# Designing a minibinder against a bacterial enoyl-CoA hydratase/carnithine racemase

Target sequence: MVAKGNKMENVTTRISTDKQTSGYWRVTLNHPPINTVDDQMYDEIFDLVEAIEAEPSLKVVTFESANPDFFLAHYGVGESTSRFGKPRWIEAATRLAQSSVLSIAVIRGRTRGGGSEFALACDLRFASREKAVFGQPEVGFGLIAGGGALARLPLLVGRSRAIEIALGGDDFDAEMAEKYGWINRAIPDAELDGLVANFVRRILSFDSQALNATKAILNQSGLPTQIALQSTQATFGGLLRSPAALQKMTKSRERGLGTAGEFELDLGRQIADL

Starting binder sequence: GITLKELRRMIEFALEHYDFSEKAREQLRELLEKVNNSDDEDDVADLMAELREILAEADKEWDRENR

Predicted starting complex, target first:
């Protein structure tokens, strides 16, 4: 832990929040080398959601990555205790989606597994056409997507495309993700920040009561049940301890899982060879 | 198939990264010793079956404690 000026900098801190205005927070995700989602990041997300709920003037939060190649690589099994911080992730994701605050994932780079599940918990996904990559590769590791993708994807893309995504495990570029309805827009990279800034300004200009009521009504038909979300975490835990998953995790670690290399950059193709 | 070397690495990875009871950890350490002392790849099937039993029992213990 290193002190800097009048604040303590925790060298393991995963999330930073820039409170741009009273109505808008810009959140940066930063876990070197590839933005792996670990238990600490889940705990920090939980704390952020509580802070969001405690701020009555807040209208919109954007999430972005400090890493140009990875929005969020995936859940880091070998970097954590093998648990999603128990059920706190499911609680955090549920509260974020139900909150009166509009959440926007602004995506450049790879967004996979538990990282994709974080993006799915946000209300909106705007992505760089050239740089964003999406995937749910968990079956290639002998696992399932345990953090909400199996409940959320069918609501966005329909059952058949959700099966292709979750059972195929392959990477999708931003244009295909947009075509499927997985994300809202694939935007030319040079225009992404400007489009997001204009959208945020538009939201900030609107009445909070109208925004809140609109989101609450839309949520009545578009959110998964808490029980469905929690049951997938139990299934994930059991599979994680299976011999098949253990073998796949061990091989993956040897191939470069968790490092900033070709295995992680090209993960969708790489899992077919485990 | 799985080699003795691969089986060793699987057990080592599990001991380092998974949250097992002390009972399960001791069983895994004992199995790792058997794997380290084997020089015959024909042993792999029996050693792998033992690993499956240890992991299945550990999973049942986890379920009882977390349900």
């Amino acid at each position: 832990m290193v002190a800097k000026g009048n604040k303590m900098e925790n060298v393991t801190t995963r999330i930073s929040t820039d409170k741009q205005t009273s109505g808008y927070w810009r959140v940066t995700l930063n876990h070197p080398p590839i933005n792996t989602v670990d238990d600490q990041m889940y705990d920090e997300i939980f704390d952020l959601v509580e802070a969001i709920e405690a701020e009555p003037s807040l209208k919109v939060v954007t999430f972005e990555s400090a890493n140009p190649d990875f929005f969020l690589a995936h859940y880091g099994v070998g970097e954590s205790t093998s648990r999603f911080g128990k059920p706190r992730w499911i609680e955090a994701a549920t509260r974020l989606a139900q909150s009166s605050v509009l959440s926007i994932a602004v995506i450049r780079g790879r967004t996979r597994g538990g990282g994709s599940e974080f993006a799915l918990a946000c209300d909106l996904r705007f992505a760089s056409r050239e740089k964003a990559v999406f995937g749910q590769p968990e079956v290639g590791f002998g696992l399932i997507a345990g953090g909400g993708a199996l409940a959320r994807l069918p609501l966005l893309v329909g059952r058949s495309r959700a099966i292709e995504i979750a059972l195929g495990g392959d990477d999708f570029d931003a244009e295909m993700a947009e075509k499927y309805g997985w994300i809202n827009r694939a935007i030319p990279d040079a225009e992404l920040d400007g489009l997001v800034a204009n959208f945020v300004r538009r939201i900030l200009s609107f009445d909070s009561q109208a925004l809140n009521a609109t989101k609450a009504i839309l949520n009545q038909s578009g959110l998964p049940t808490q029980i469905a979300l929690q049951s997938t975490q139990a299934t994930f835990g059991g599979l994680l301890r299976s011999p098949a998953a253990l073998q796949k995790m061990t091989k993956s670690r040897e191939r470069g899982l968790g490092t900033a290399g070709e295995f992680e950059l090209d993960l969708g193709r790489q899992i077919a060879d485990l | 198939g799985i080699t003795l070397k691969e089986l060793r690495r699987m057990i080592e990875f599990a001991l380092e990264h998974y949250d097992f009871s002390e009972k399960a950890r001791e069983q895994l350490r004992e199995l790792l010793e058997k794997v380290n002392n084997s020089d015959d790849e024909d042993d792999v099937a029996d050693l792998m079956a033992e690993l499956r039993e240890i992991l299945a029992e550990a999973d049942k213990e986890w379920d009882r404690e977390n349900r």

All structures and changes in binding described here were predicted by a computational model, not observed in experiments.

## I11A and H17Y

Both mutations lay in the binder's first helix. I11 had no steady target contact, while H17 rested against the target's G78 and hydrogen-bonded to its backbone. The calculation favored the variant, which became the parent.

Y17 stayed against G78 but now hydrogen-bonded to the target's R253, and the binder's F20 and D59 packed on the target's R241. Tyrosine's longer reach may have helped, though A11, still without contacts, could have contributed indirectly.

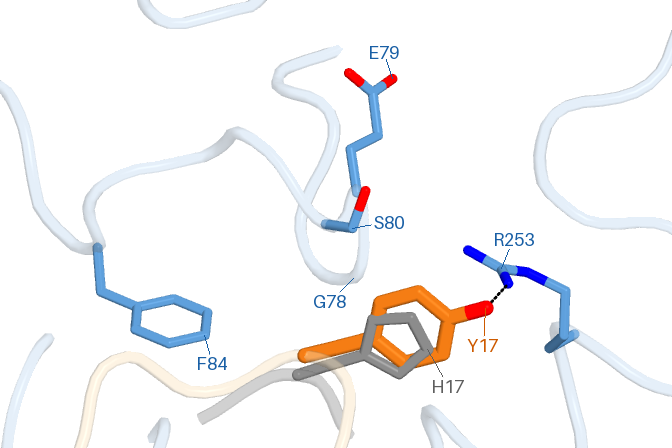
H17Y is shown near target G78, E79 and R253, with the old side chain gray, the new one orange and target residues blue. In every panel, a dashed line is a polar contact in that particular model; some don't hold up in repeat predictions, and the text doesn't count them.

## E12K and D59N

The binder's E12, in helix 1, made no lasting contact; D59, in helix 3, packed on the target's R241. This pair was favored by the calculation and carried forward.

N59 still packed on R241, K12 stayed clear, and F20 lost its packing on R241. These contacts did not explain the gain, although both mutations made the binder less negative.

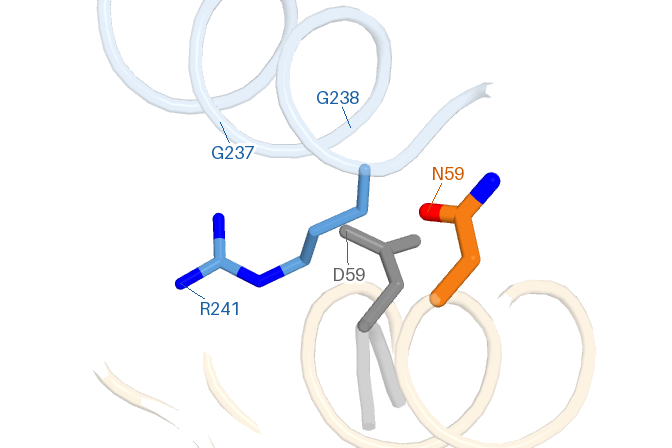
D59N is shown with target G237, G238 and R241.

## A14I and L55Y

The binder's A14, in helix 1, and L55, in helix 3, both packed on the target's L246, with L55 also touching P243. The calculation strongly disfavored the variant, and the parent was kept.

No reliable complex emerged. Enlarging two side chains that converged on one leucine may have crowded the site.

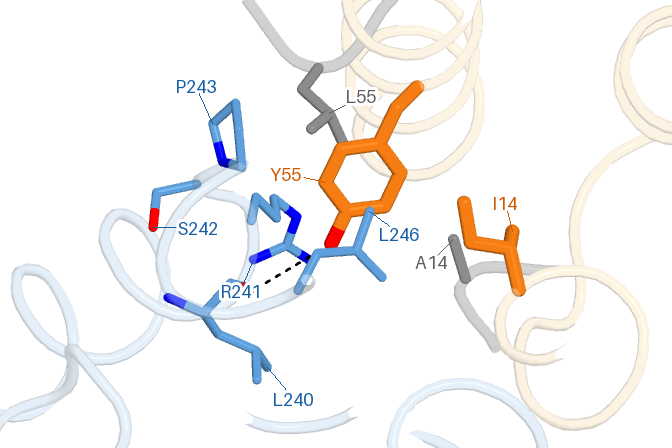
L55Y and A14I are shown with target P243 and L246.

## Y17I and L55G

In the parent, Y17 lay against the target's G78 and R253, and L55 against P243 and L246. The replacements were heavily disfavored by the calculation.

I17 packed on the target's L240 instead, and G55 only grazed R241. The binder's Y18 lost both its packing and its hydrogen bond to L240, and new contacts, including a salt bridge from binder E16 to target R253, did not compensate. Removing leucine's hydrophobic surface and tyrosine's reach together probably let the binder shift.

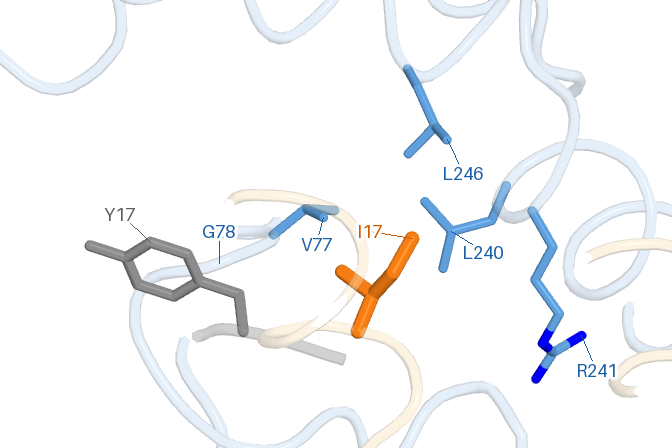
Y17I is shown with target G78, L240 and L246, with the old binder superposed on the new pose.

## R9K, A14L and A58M

The binder's R9, in helix 1, formed a salt bridge with the target's E254. A14 packed on L246, and A58, in helix 3, brushed R241. The calculation disfavored this variant by a wide margin.

K9 kept the salt bridge, L14 touched L246 and M58 packed on R241. However, the binder's L51 and L55 came off L246, and M10 came off T250. The added bulk may have propped the helices away from the target.

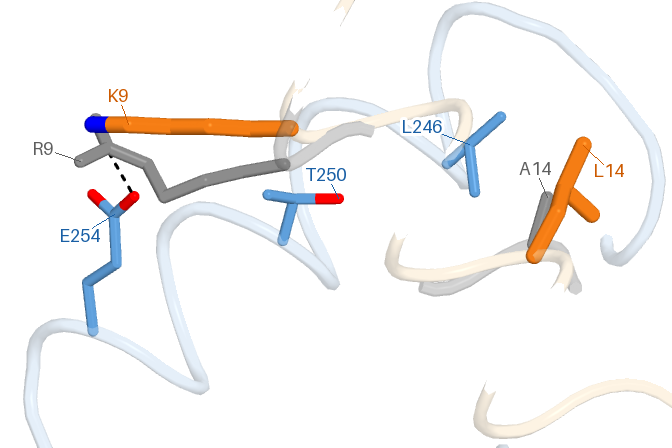
R9K and A14L are shown with target L246, T250 and E254.

## R9Q, F13W and Y18M

Besides R9, paired with the target's E254, this variant changed two binder aromatics. F13, in helix 1, packed on M249, T250 and R253. Y18, in the following loop, packed on V77, L240 and L246 and hydrogen-bonded to the L240 backbone. The combination was strongly disfavored by the calculation.

Q9 hardly reached the target, W13 spread toward V77, G78 and L246, and M18 kept some packing without the hydrogen bond. Losing polar contacts at both 9 and 18 may have outweighed tryptophan's broader footprint.

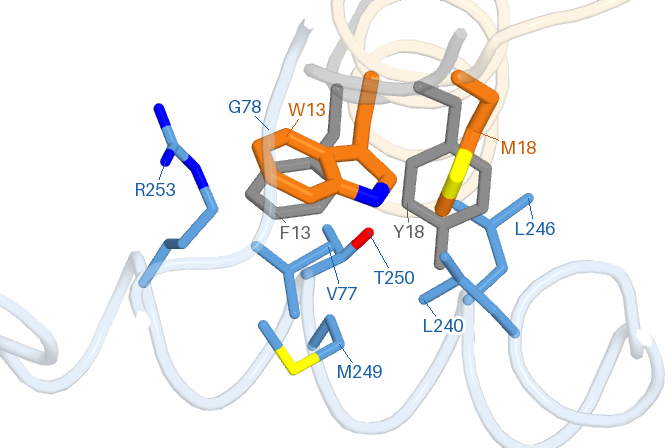
F13W and Y18M are shown with target V77, L240, L246, M249 and R253.

## Y18F, R52V, L55I and W62R

The binder's Y18 was hydrogen-bonded to the target's L240. Along helix 3, R52 touched P243, L55 touched P243 and L246, and W62 packed on A234, G237 and R241 while hydrogen-bonding to the A234 backbone. The calculation came down heavily against the variant.

The model could not place it with confidence. No single mutation could be blamed, though an arginine at 62 might have been repelled by the target's R241.

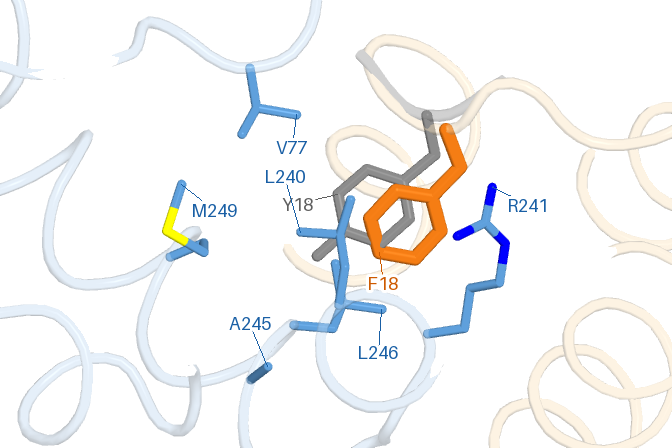
Y18F is shown with target V77, L240 and L246, with the variant superposed on the parent's pose.

## R9N, F13N and Y18W

Here the binder's R9 (on target E254), F13 (on M249, T250 and R253) and Y18 (on V77, L240 and L246) changed together. The result was sharply disfavored by the calculation.

N9 hydrogen-bonded to E254 and W18 kept a bond to the L240 backbone, but N13 touched only T250, and binder W62 lost its packing on A234. A small polar residue was probably a poor cover for the surface beneath phenylalanine.

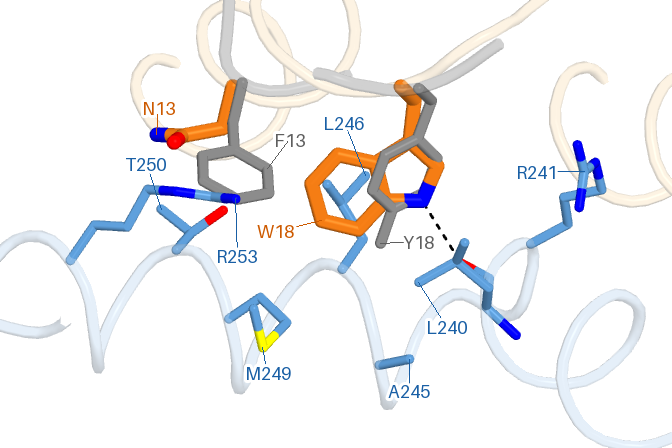
Y18W and F13N are shown with target L240, L246, M249, T250 and R253.

## R9S, D19P and D63Q

The binder's R9 held its salt bridge to the target's E254, D19 in the loop grazed R241, and D63 in helix 3 had no steady contact. The calculation favored these mutations, and they passed into the parent.

S9 hydrogen-bonded to E254, so the salt bridge was dispensable in this combination. Q63 bonded to the A234 backbone, L55 gained packing on R241, and P19 only skimmed V77 and R241. Proline may have stiffened the loop beside Y18, but the contributions could not be separated.

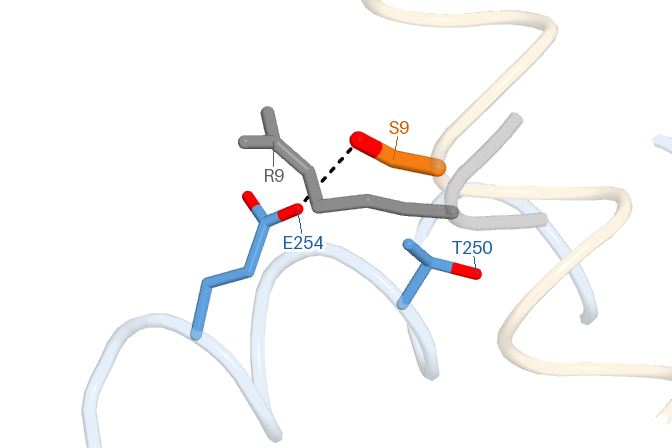
R9S is shown with target T250 and E254.

## A14G, R25K and L47F

The binder's A14 packed on the target's L246, while R25 in helix 2 and L47 in helix 3 made no persistent contact. The calculation neither favored nor disfavored the variant, so the parent stood.

G14 scarcely met L246, and K25 and F47 stayed off the target. Binder I2 gained packing on Q247, and W62 on G85. Alanine's methyl group appeared to be expendable.

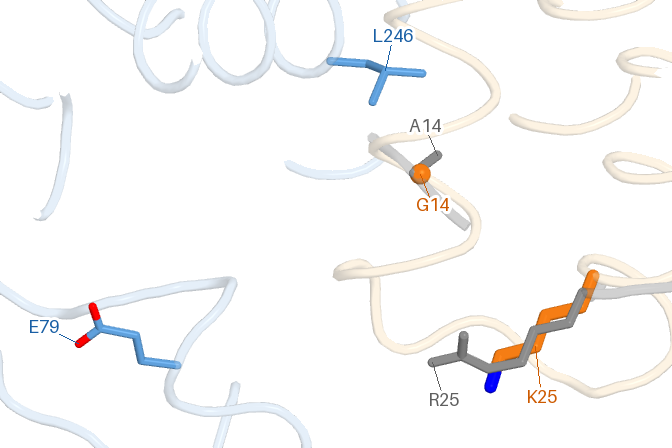
A14G and R25K are shown with target E79 and L246.

## F13V and W62N

The binder's F13 covered the target's M249, T250 and R253, and W62 covered A234, G237 and R241. Shrinking both was disfavored by the calculation.

V13 reached L246, T250 and R253 but not M249, N62 touched only R241, and L55 lost its packing on R241. The smaller side chains probably buried less surface.

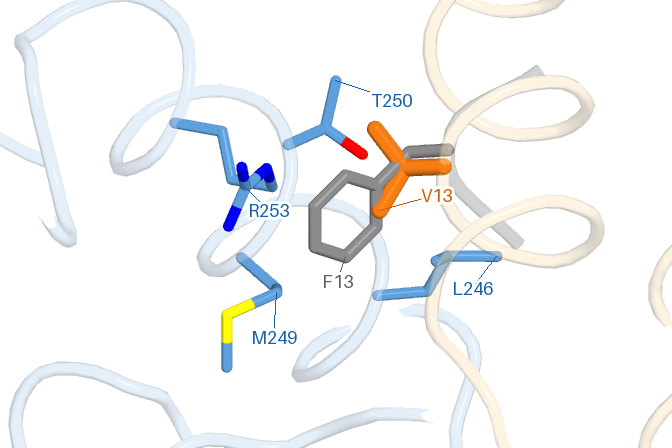
F13V is shown with target L246, M249, T250 and R253.

## T3S, A14G, A24I and N37A

Of these binder residues, only A14 had a steady contact, with the target's L246; T3 lay in the opening loop, and A24 and N37 in helix 2. The variant was favored by the calculation and became the parent.

G14 only grazed L246, and the other new residues stayed off the target. Y17 gained a backbone-to-backbone hydrogen bond with G78, and A58 packed on R241 as N59 eased away. Since A14G had earlier been part of a neutral variant, the gain may have depended on the other mutations subtly repacking the binder.

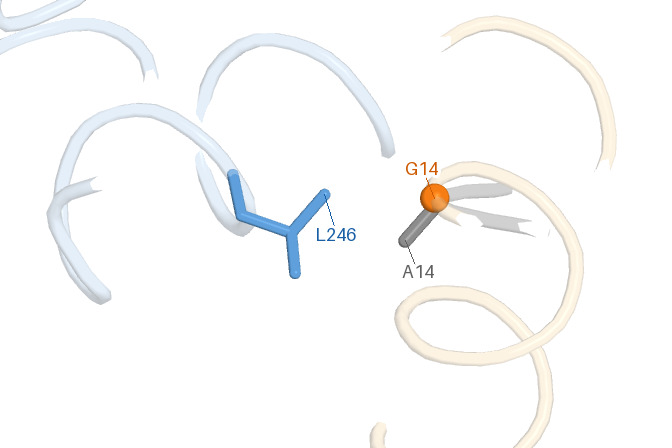
A14G is shown with target L246.

## F13Y, Y17Q and N59L

The binder's F13 packed on the target's M249, T250 and R253. Y17 hydrogen-bonded to G78 and R253, and N59 lightly touched G238 and R241. The calculation was essentially indifferent to the changes, and the parent was retained.

Y13 kept phenylalanine's contacts, Q17 made a backbone hydrogen bond with E79, and L59 packed on G238. Position 17 evidently did not require a ring in this setting.

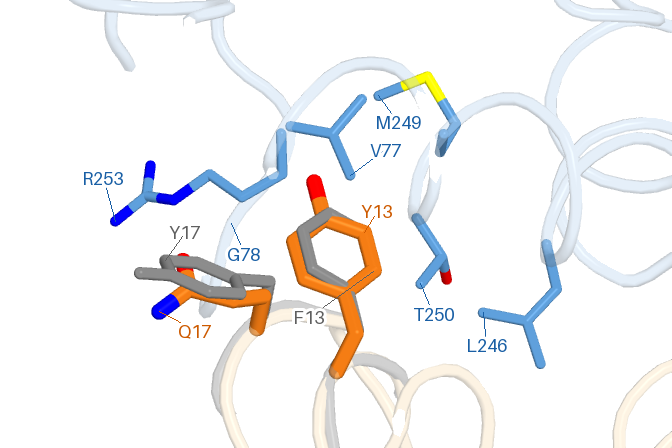
F13Y and Y17Q are shown with target G78, M249, T250 and R253.

## Y18W and F20Y

In the binder's loop, Y18 packed on the target's V77, L240 and L246 and bonded to the L240 backbone, while F20 grazed R241. The calculation disfavored the pair.

W18 kept the hydrogen bond but traded L246 for M249, and Y20 remained peripheral. Y17 lost its backbone bond to G78, and L55 its packing on R241, suggesting that the larger side chains had nudged the binder out of position.

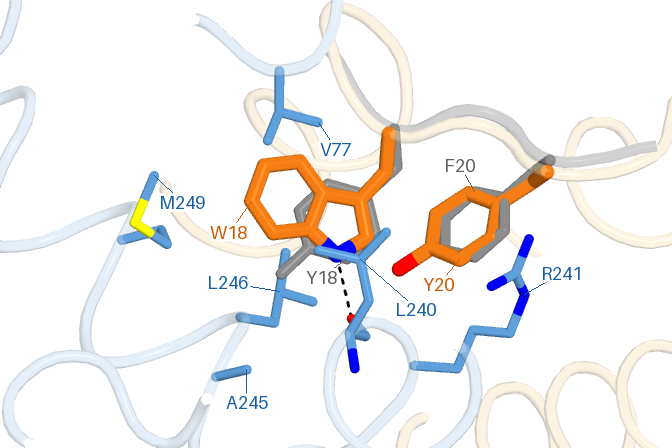
Y18W and F20Y are shown with target V77, L240, R241, L246 and M249.

## A58M and W62Q

The binder's A58 and W62 both packed on the target's R241, and W62 also lay on A234 and G237, bonding to the A234 backbone. This variant was strongly disfavored by the calculation.

M58 and Q62 packed only on R241. Binder N59 gained a hydrogen bond there, but Y17 lost its bond to G78. Glutamine probably could not replace a flat indole lying over the target's alanine and glycine, and methionine may have added crowding.

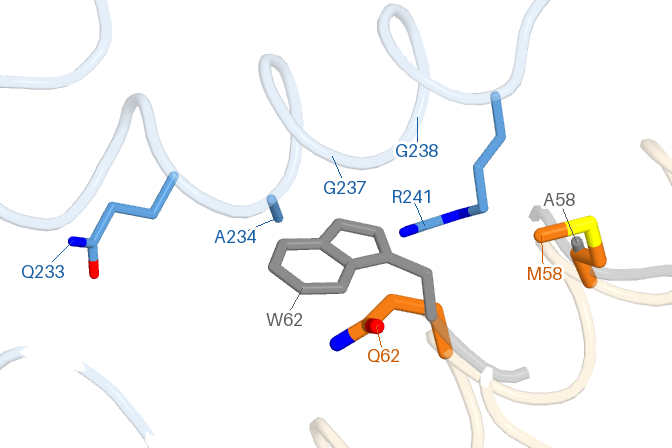
W62Q and A58M are shown with target A234, G237, G238 and R241.

## F13Y and W62N

The binder's F13 sat on the target's M249, T250 and R253, and W62 on A234, G237 and R241. The calculation disfavored their replacement by a large margin.

No dependable pose was found. Because Y13 had been tolerated earlier, losing tryptophan was the likelier cause. Yet W62N had cost less alongside F13V in an earlier parent, so context apparently mattered too.

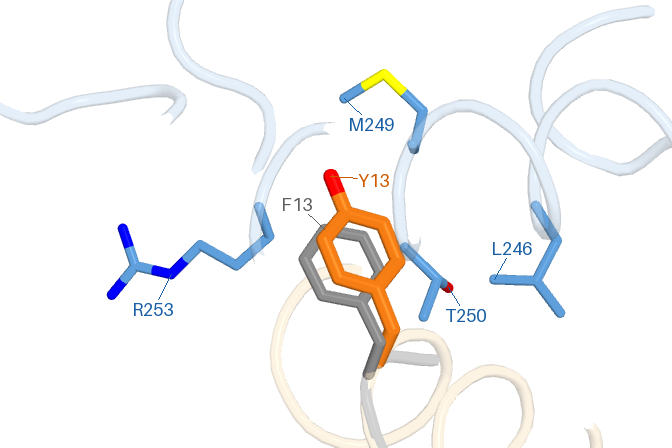
F13Y is shown with target M249, T250 and R253, with the variant superposed on the parent's pose.

## Y18F and R25N

The binder's Y18 hydrogen-bonded to the backbone of the target's L240, and in this parent R25 formed a salt bridge with E79. The mutations were disfavored by the calculation.

F18 packed on V77, L240, L246 and M249 but had no hydroxyl for the hydrogen bond. N25 did not hold on to the target, and L55 lost its packing on R241. Either missing polar contact could have accounted for the decline.

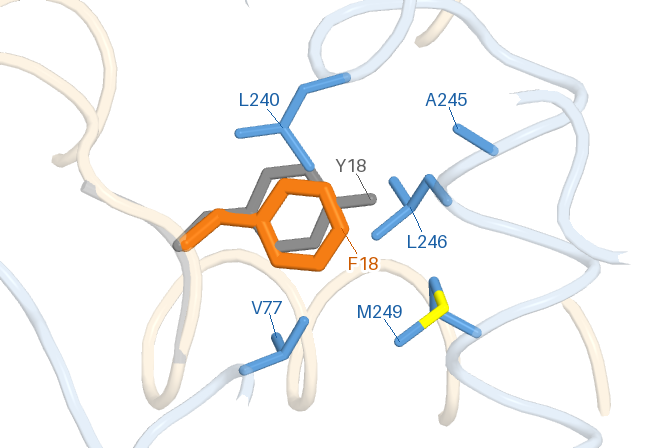
Y18F is shown with target V77, L240, L246 and M249.

## The final design

The best design was the variant that introduced T3S, A14G, A24I and N37A, on top of I11A, H17Y, E12K, D59N, R9S, D19P and D63Q. The calculation strongly favored it over the start and predicted its interface with confidence.

Final binder sequence: GISLKELRSMAKFGLEYYPFSEKIREQLRELLEKVNASDDEDDVADLMAELREILAEANKEWQRENR

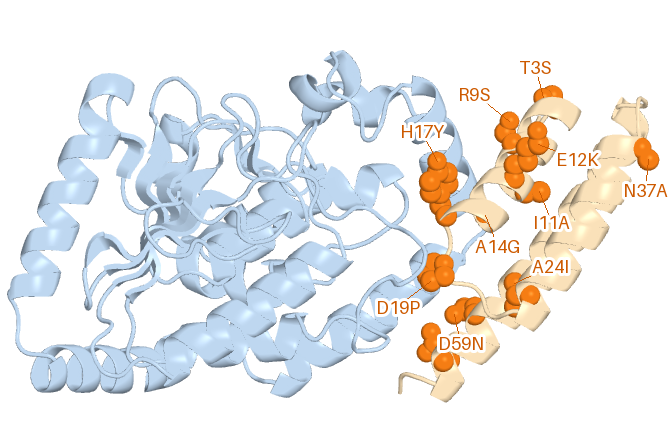
The final complex is shown with the target pale blue, the binder pale orange and side chains that differ from the start as orange spheres.

## What this target wants from a binder

The predictions favored hydrophobic packing around the target's L246, supplied by the binder's M10, Y18, L51 and L55, with R52 and L55 covering P243. They also favored three binder aromatics: phenylalanine, or possibly tyrosine, at 13 over M249, T250 and R253; tyrosine at 18, bonding to the L240 backbone; and tryptophan at 62 over A234, G237 and R241.

Polar contacts completed the modelled interface, from binder S9 to target E254, Y17 to G78 and R253, R25 to E79, and N66 to K86. Some latitude appeared at 17 and 59, and small residues suited 14 and 58.

Mutations always came in groups, so these preferences remain inferences. On that evidence, the predictions argued against adding bulk at 14 or 58, shrinking 13, or replacing Y18, L55 or W62.